The target was a DUF2507 domain-containing protein from Bacillaceae. Its binding site combined helical surfaces with neighbouring loops, and the binder was a helical miniprotein of 64 residues.

Target sequence: MNLQKISLMDAYMIETLRSKGVTNQELIEAKDINAWNRLHESFDFQELLNLREKDPAAFETIIEDGYQVKFVTFNGLKNLLRLKFHKMEDVDYQSVERGIRGLSLNENDRNQLTSLLSNNWTVKEEVVDGKVVLDIELVKNNI

Starting binder: ISFQELLEIFVENELTGKQIKAVAKKYVDQLTKDQRRIAYKFLVDWYDLSDQTKEDLLEILLLN

Every structure and every change in binding came from computation, and none was measured. The binder's first helix lay against target L8, M9 and E47, the following loop met target T73 to N75, and the third helix faced target Y12, E41, S42 and N79. All substitutions were in the binder. Each mutant was built from and compared with the reference, the best design so far, initially the starting binder.

E14M+R37L+Y47E altered three contacts. Binder E14 had hydrogen-bonded to target T73 and the backbone of F74 and N75, binder R37 had formed a salt bridge with target E41, and binder Y47 had rested against target N75. Carrying these substitutions, the binder was predicted to be far weaker than the reference. No reliable bound arrangement emerged, perhaps because methionine and leucine could not replace the polar bonds.

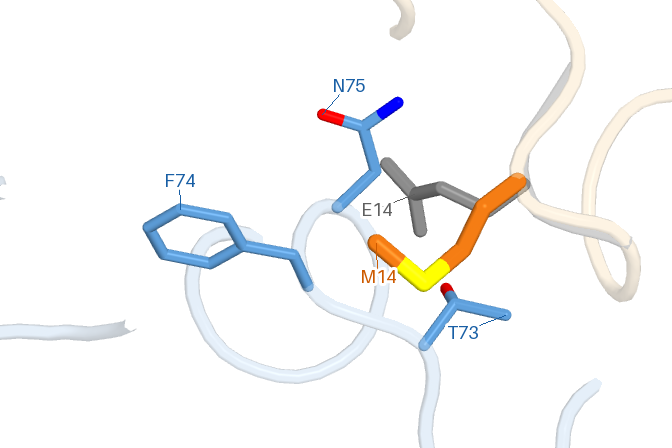
E14M on the reference pose near target T73, F74 and N75, with the old side chain gray, the new one orange and target residues blue. The close-ups each come from a single predicted structure, whose polar contacts are dashed; the discussion ignores those that don't recur across predictions.

Q4L+F42L+W46Y replaced a glutamine bonded to the backbone of target D44, a phenylalanine touching target Y12, and a tryptophan nestled among target L8, Y12, N75, G76 and N79. As a result, predicted affinity fell sharply. The binder's placement became uncertain. Smaller side chains may have covered Y12 less well, but the three effects could not be separated.

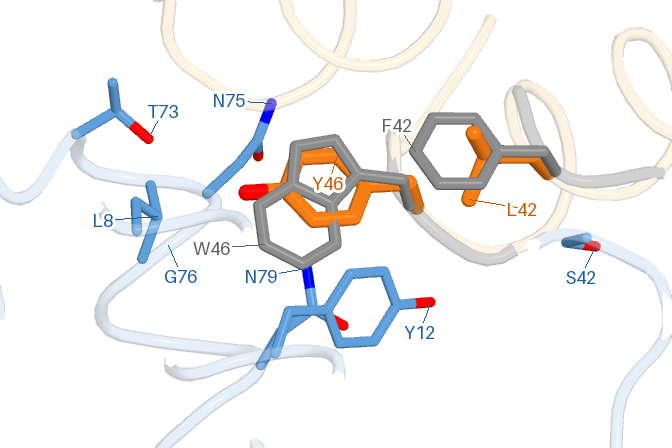
W46Y and F42L on the reference pose, near target L8, Y12, N75 and N79.

E8R+W46F+Y47K changed binder E8, which had leaned on target M9, along with the tryptophan and tyrosine beside target N75. The prediction classed this combination as strongly affinity-reducing. Without a dependable model of the complex, contacts could not show which substitution was responsible.

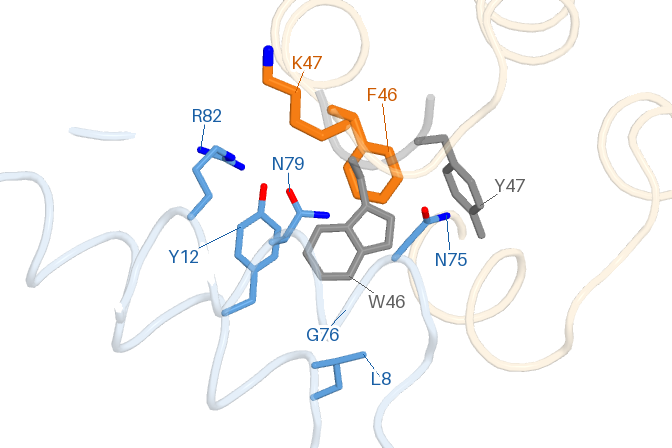
W46F and Y47K on the reference pose, near target Y12, N75 and N79.

Q4F+E14I put hydrophobic residues where the binder had hydrogen-bonded to the target backbone, at D44 and at F74 and N75 respectively. On this prediction, binding would be much weaker. The mutant had no clear docking position. Neither new side chain could form hydrogen bonds, so those backbone groups plausibly lost their partners.

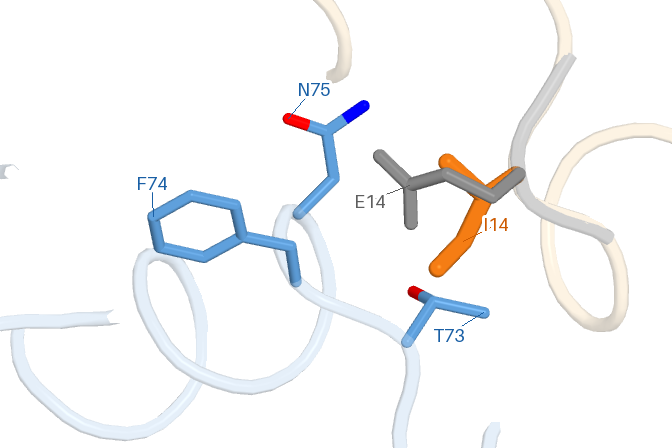
E14I on the reference pose, beside target T73, F74 and N75.

E12K reversed the charge of a glutamate that had touched target L8 and bonded to the backbone of L8 and M9. This mutant was expected to bind far more weakly than the reference, and it could not be placed with confidence. Backbone NH groups at the start of a helix generally welcome a carboxylate, and lysine, unable to accept their hydrogen bonds, probably removed an anchor.

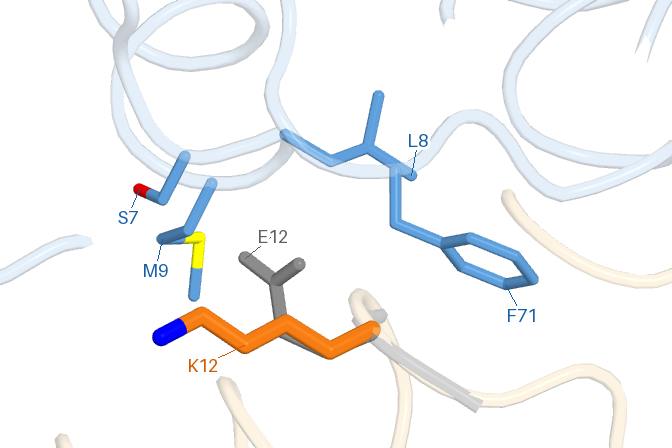
E12K on the reference pose, beside target S7, L8, M9 and F71.

I38Q+W46Q put glutamine in place of an isoleucine lying against target E41 and S42 and of the tryptophan between target Y12 and N79. With this pair, the binder was predicted to be much weaker than the reference. No convincing complex was obtained. Flexible amides were presumably poor replacements for the lost nonpolar surface.

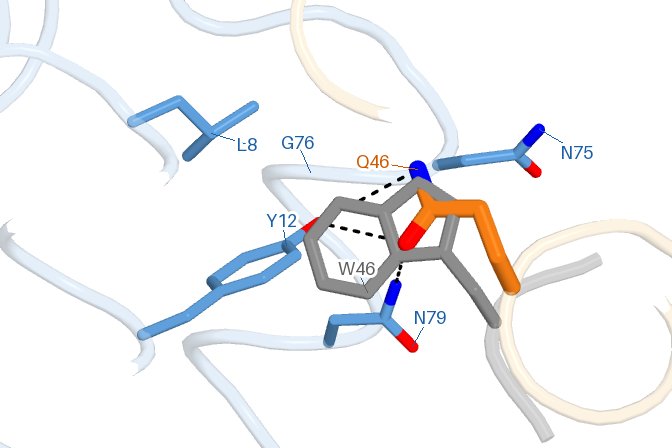
W46Q among target L8, Y12, N75, G76 and N79.

Q4K+E14F exchanged the glutamine beside target D44 and E47 and the glutamate bonded to target T73, F74 and N75. Computed affinity decreased steeply as a result. The binding geometry was unresolved. Any attraction between lysine and the acidic target residues apparently failed to offset the lost hydrogen bonds.

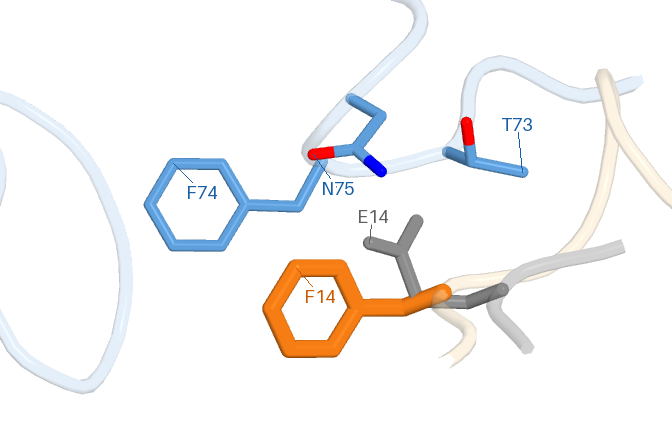
E14F beside target T73, F74 and N75.

E12S+F42D+Y47F altered the binder's contacts with the target's L8 and M9 backbone, Y12 and N75, respectively. Its predicted effect was strongly affinity-reducing, with no trustworthy bound structure. Serine may have been too short to reach the backbone, and aspartate costly to bury against an aromatic ring.

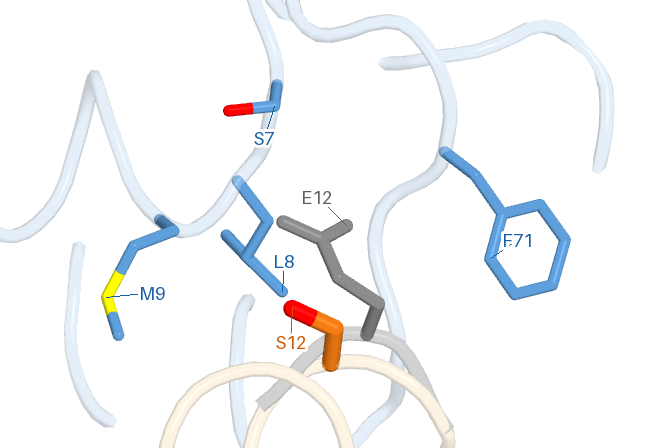
E12S on the reference pose, near target S7, L8 and M9.

Q4N+W46R+Y47N shortened the glutamine bonded to target D44 and replaced both aromatic residues touching target N75. According to the prediction, these substitutions would weaken binding greatly. The binder found no well-defined position, possibly because two broad packing surfaces had given way to groups that prefer water.

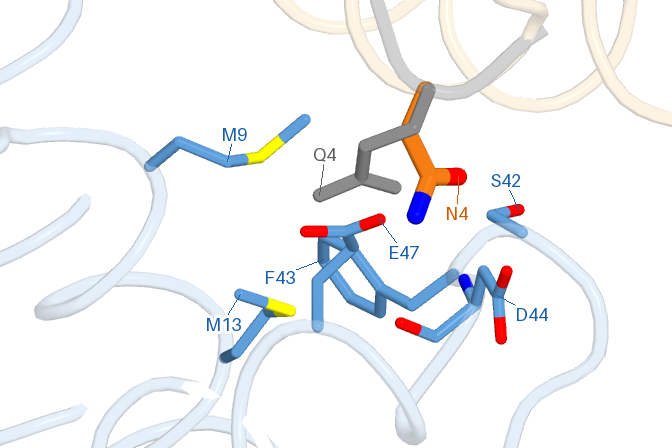
Q4N on the reference pose, near target F43, D44 and E47.

D45E added one methylene to a third-helix aspartate that had only grazed target N79 and R82. The mutant was expected to bind more strongly than the reference. Binder E45 now hydrogen-bonded to target Y12 and H40, and binder K41 gained a salt bridge with target E41. Since the charge was unchanged, extra reach was the likely benefit. This mutant became the reference.

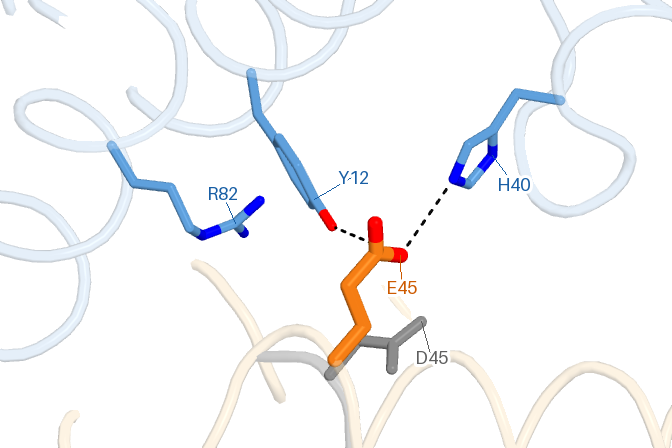
D45E with target Y12, H40 and R82.

E8D removed one methylene from the glutamate resting on target M9. Carrying it, the binder was predicted to be far weaker than the reference. The aspartate scarcely reached M9, suggesting that this position needed a longer side chain to engage the target, although that small loss of contact hardly explained so large an effect.

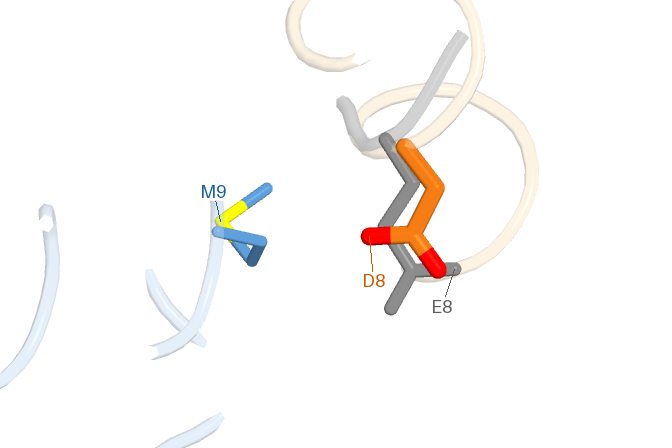
E8D beside target M9.

E14Y+E45W put aromatic rings in place of two glutamates, one bonded to target T73, F74 and N75 and the other to target Y12 and H40. In consequence, modelled affinity dropped sharply. No reliable placement remained. Both sites seemed to suit a carboxylate better than a bulky ring, though either substitution could have dominated.

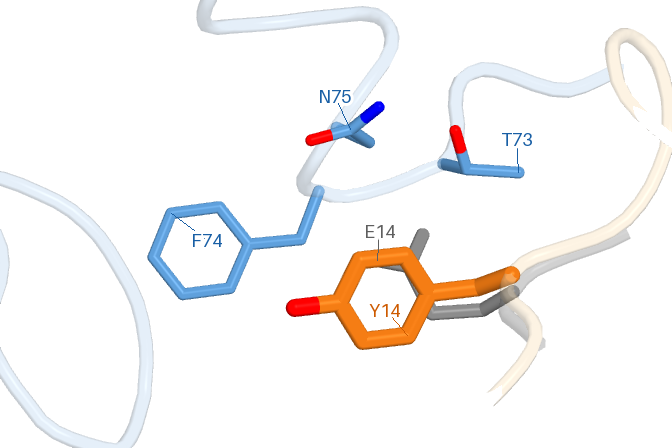
E14Y on the reference pose, beside target T73, F74 and N75.

V11R+E12R+W46Q changed three residues around target L8. The valine had also touched target M9 and Y12, the glutamate had bonded to the target backbone, and the tryptophan had met target Y12, G76 and N79. The set was computed to be strongly affinity-reducing and left the complex poorly defined. Two arginines probably brought too much bulk and charge to a largely nonpolar patch.

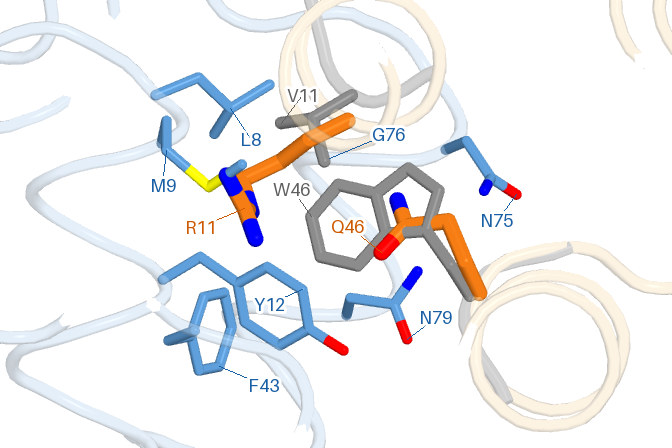
W46Q and V11R on the reference pose, near target L8, M9, Y12 and N79.

Q4N+E14Y+W46S altered the glutamine that now lay against target E47, the glutamate bonded to target T73 through N75, and the tryptophan beside target Y12. On this prediction, binding would be far weaker. The docking was uncertain, but loss of the carboxylate and of the large ring offered two plausible causes.

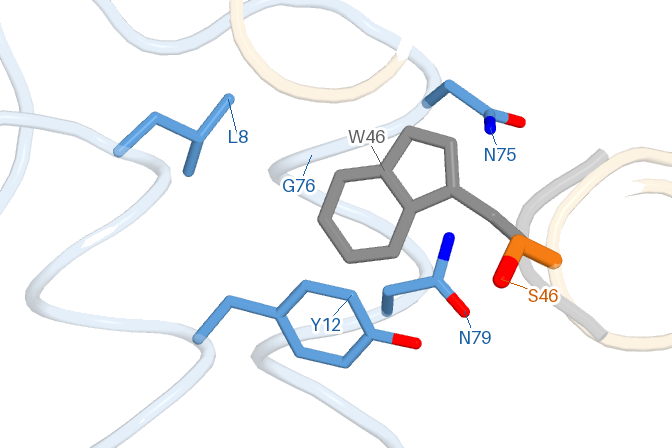
W46S on the reference pose, among target L8, Y12, G76 and N79.

E12M+N13Y+W46S replaced the glutamate bonded to the backbone of target L8 and M9, a loop asparagine that had just brushed target T73, and the same tryptophan. The mutant was expected to show much weaker binding than the reference. It gave no credible bound model. Methionine presumably could not maintain the backbone bonds, nor serine fill the space left by the ring.

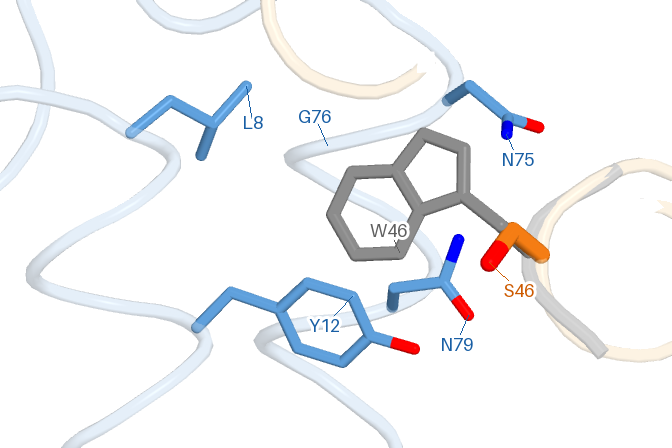
W46S on the reference pose, near target Y12, N75 and N79.

E14D+W46F shortened the acid bonded to target T73, F74 and N75 and shrank the ring touching target L8, Y12, G76 and N79. Carrying both, the binder was predicted to be far stronger than the reference, which it replaced. Binder D14 kept the bonds to the target's F74 and N75 backbone but merely touched T73. Binder F46 lay against target Y12, F43 and N79, retaining its own backbone bonds to N75 and N79. Elsewhere, binder E45 gained a backbone hydrogen bond to target R82, while binder E12 lost its hold on target L8.

The smaller ring may have fitted better toward target F43, but neither substitution was tested alone. W46F had also appeared in E8R+W46F+Y47K, so that earlier loss probably depended on its companions or on the background.

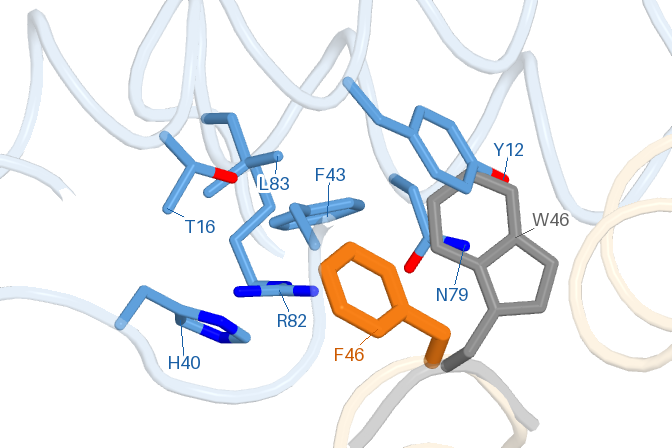
W46F among target Y12, T16, H40, F43, N79, R82 and L83.

E8I+V11L changed the glutamate on target M9 and enlarged the valine touching target L8, M9 and Y12. As a result, predicted affinity decreased greatly. Binder I8 made no lasting target contact, while L11 kept the valine's partners. Binder R37 and I38 lost their contacts with target E41, and binder F46 lost its backbone bond to target N75. These distant losses suggested that the binder had shifted, perhaps wedged outward by leucine.

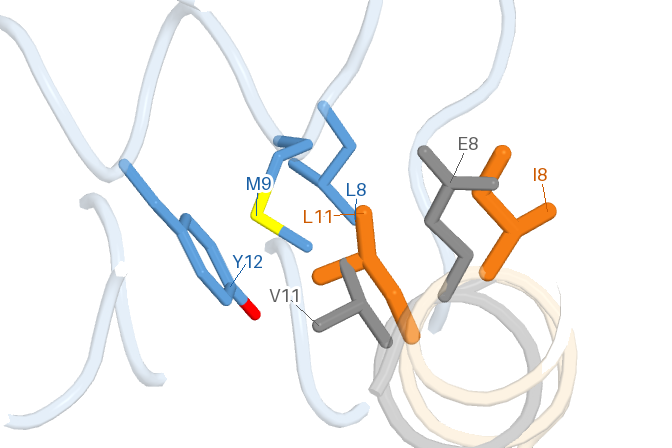
V11L and E8I beside target L8, M9 and Y12.

L7I+E8R+D14E changed a leucine touching target S42, the glutamate on target M9, and the aspartate bonded to the backbone of target F74 and N75. The prediction classed the set as affinity-enhancing, and it became the reference. Binder I7 took up contact with target M9, binder R8 formed a salt bridge with target E47, and binder E14 restored the hydrogen bond to target T73. Binder Q4 also met target F43, and binder E12 regained target L8. A long, positive side chain plausibly suited the acidic neighbour while isoleucine covered the methionine, though no substitution could be credited alone. With E8R and W46F both accommodated, Y47K became the leading suspect in E8R+W46F+Y47K, allowing for the different background.

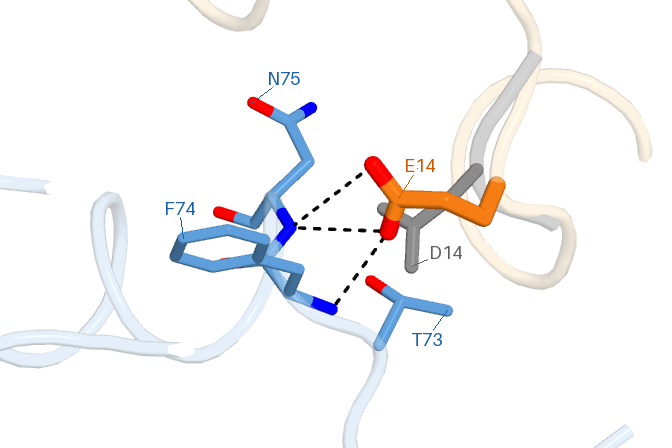
D14E beside target T73, F74 and N75.

This mutant was the best design overall. It differed from the start by L7I+E8R+D45E+W46F, position 14 having returned to glutamate, and was predicted to bind far more strongly than the starting binder.

Final binder: ISFQELIRIFVENELTGKQIKAVAKKYVDQLTKDQRRIAYKFLVEFYDLSDQTKEDLLEILLLN

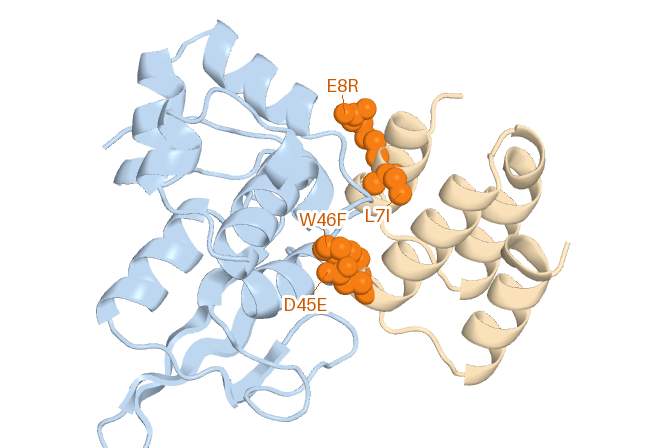
The final complex, with the target pale blue, the binder pale orange and side chains that differ from the start as orange spheres.

Taken together, the predictions favored two acidic anchors against the target backbone: glutamate at binder position 12 for target L8 and M9, and glutamate or aspartate at 14 for target F74 and N75. They also favored compact hydrophobic residues, binder I7 and V11, over target M9, and phenylalanine at 46 against target Y12, F43 and N79. Binder I38, F42 and Y47 supplied further packing, though none was varied alone. For the remaining polar contacts, the preferred design used glutamate at 45 to reach target H40, glutamine at 4 for the backbone of target D44, and positive residues facing target acids, binder R8 for E47 and binder R37 and K41 for E41.

The clearest things to avoid, each predicted from a single substitution, were lysine at binder position 12 and aspartate at 8. On the less direct evidence of combined substitutions, the predictions also disfavored hydrophobic or aromatic residues at 14, larger residues at 11, and polar or charged replacements at 46.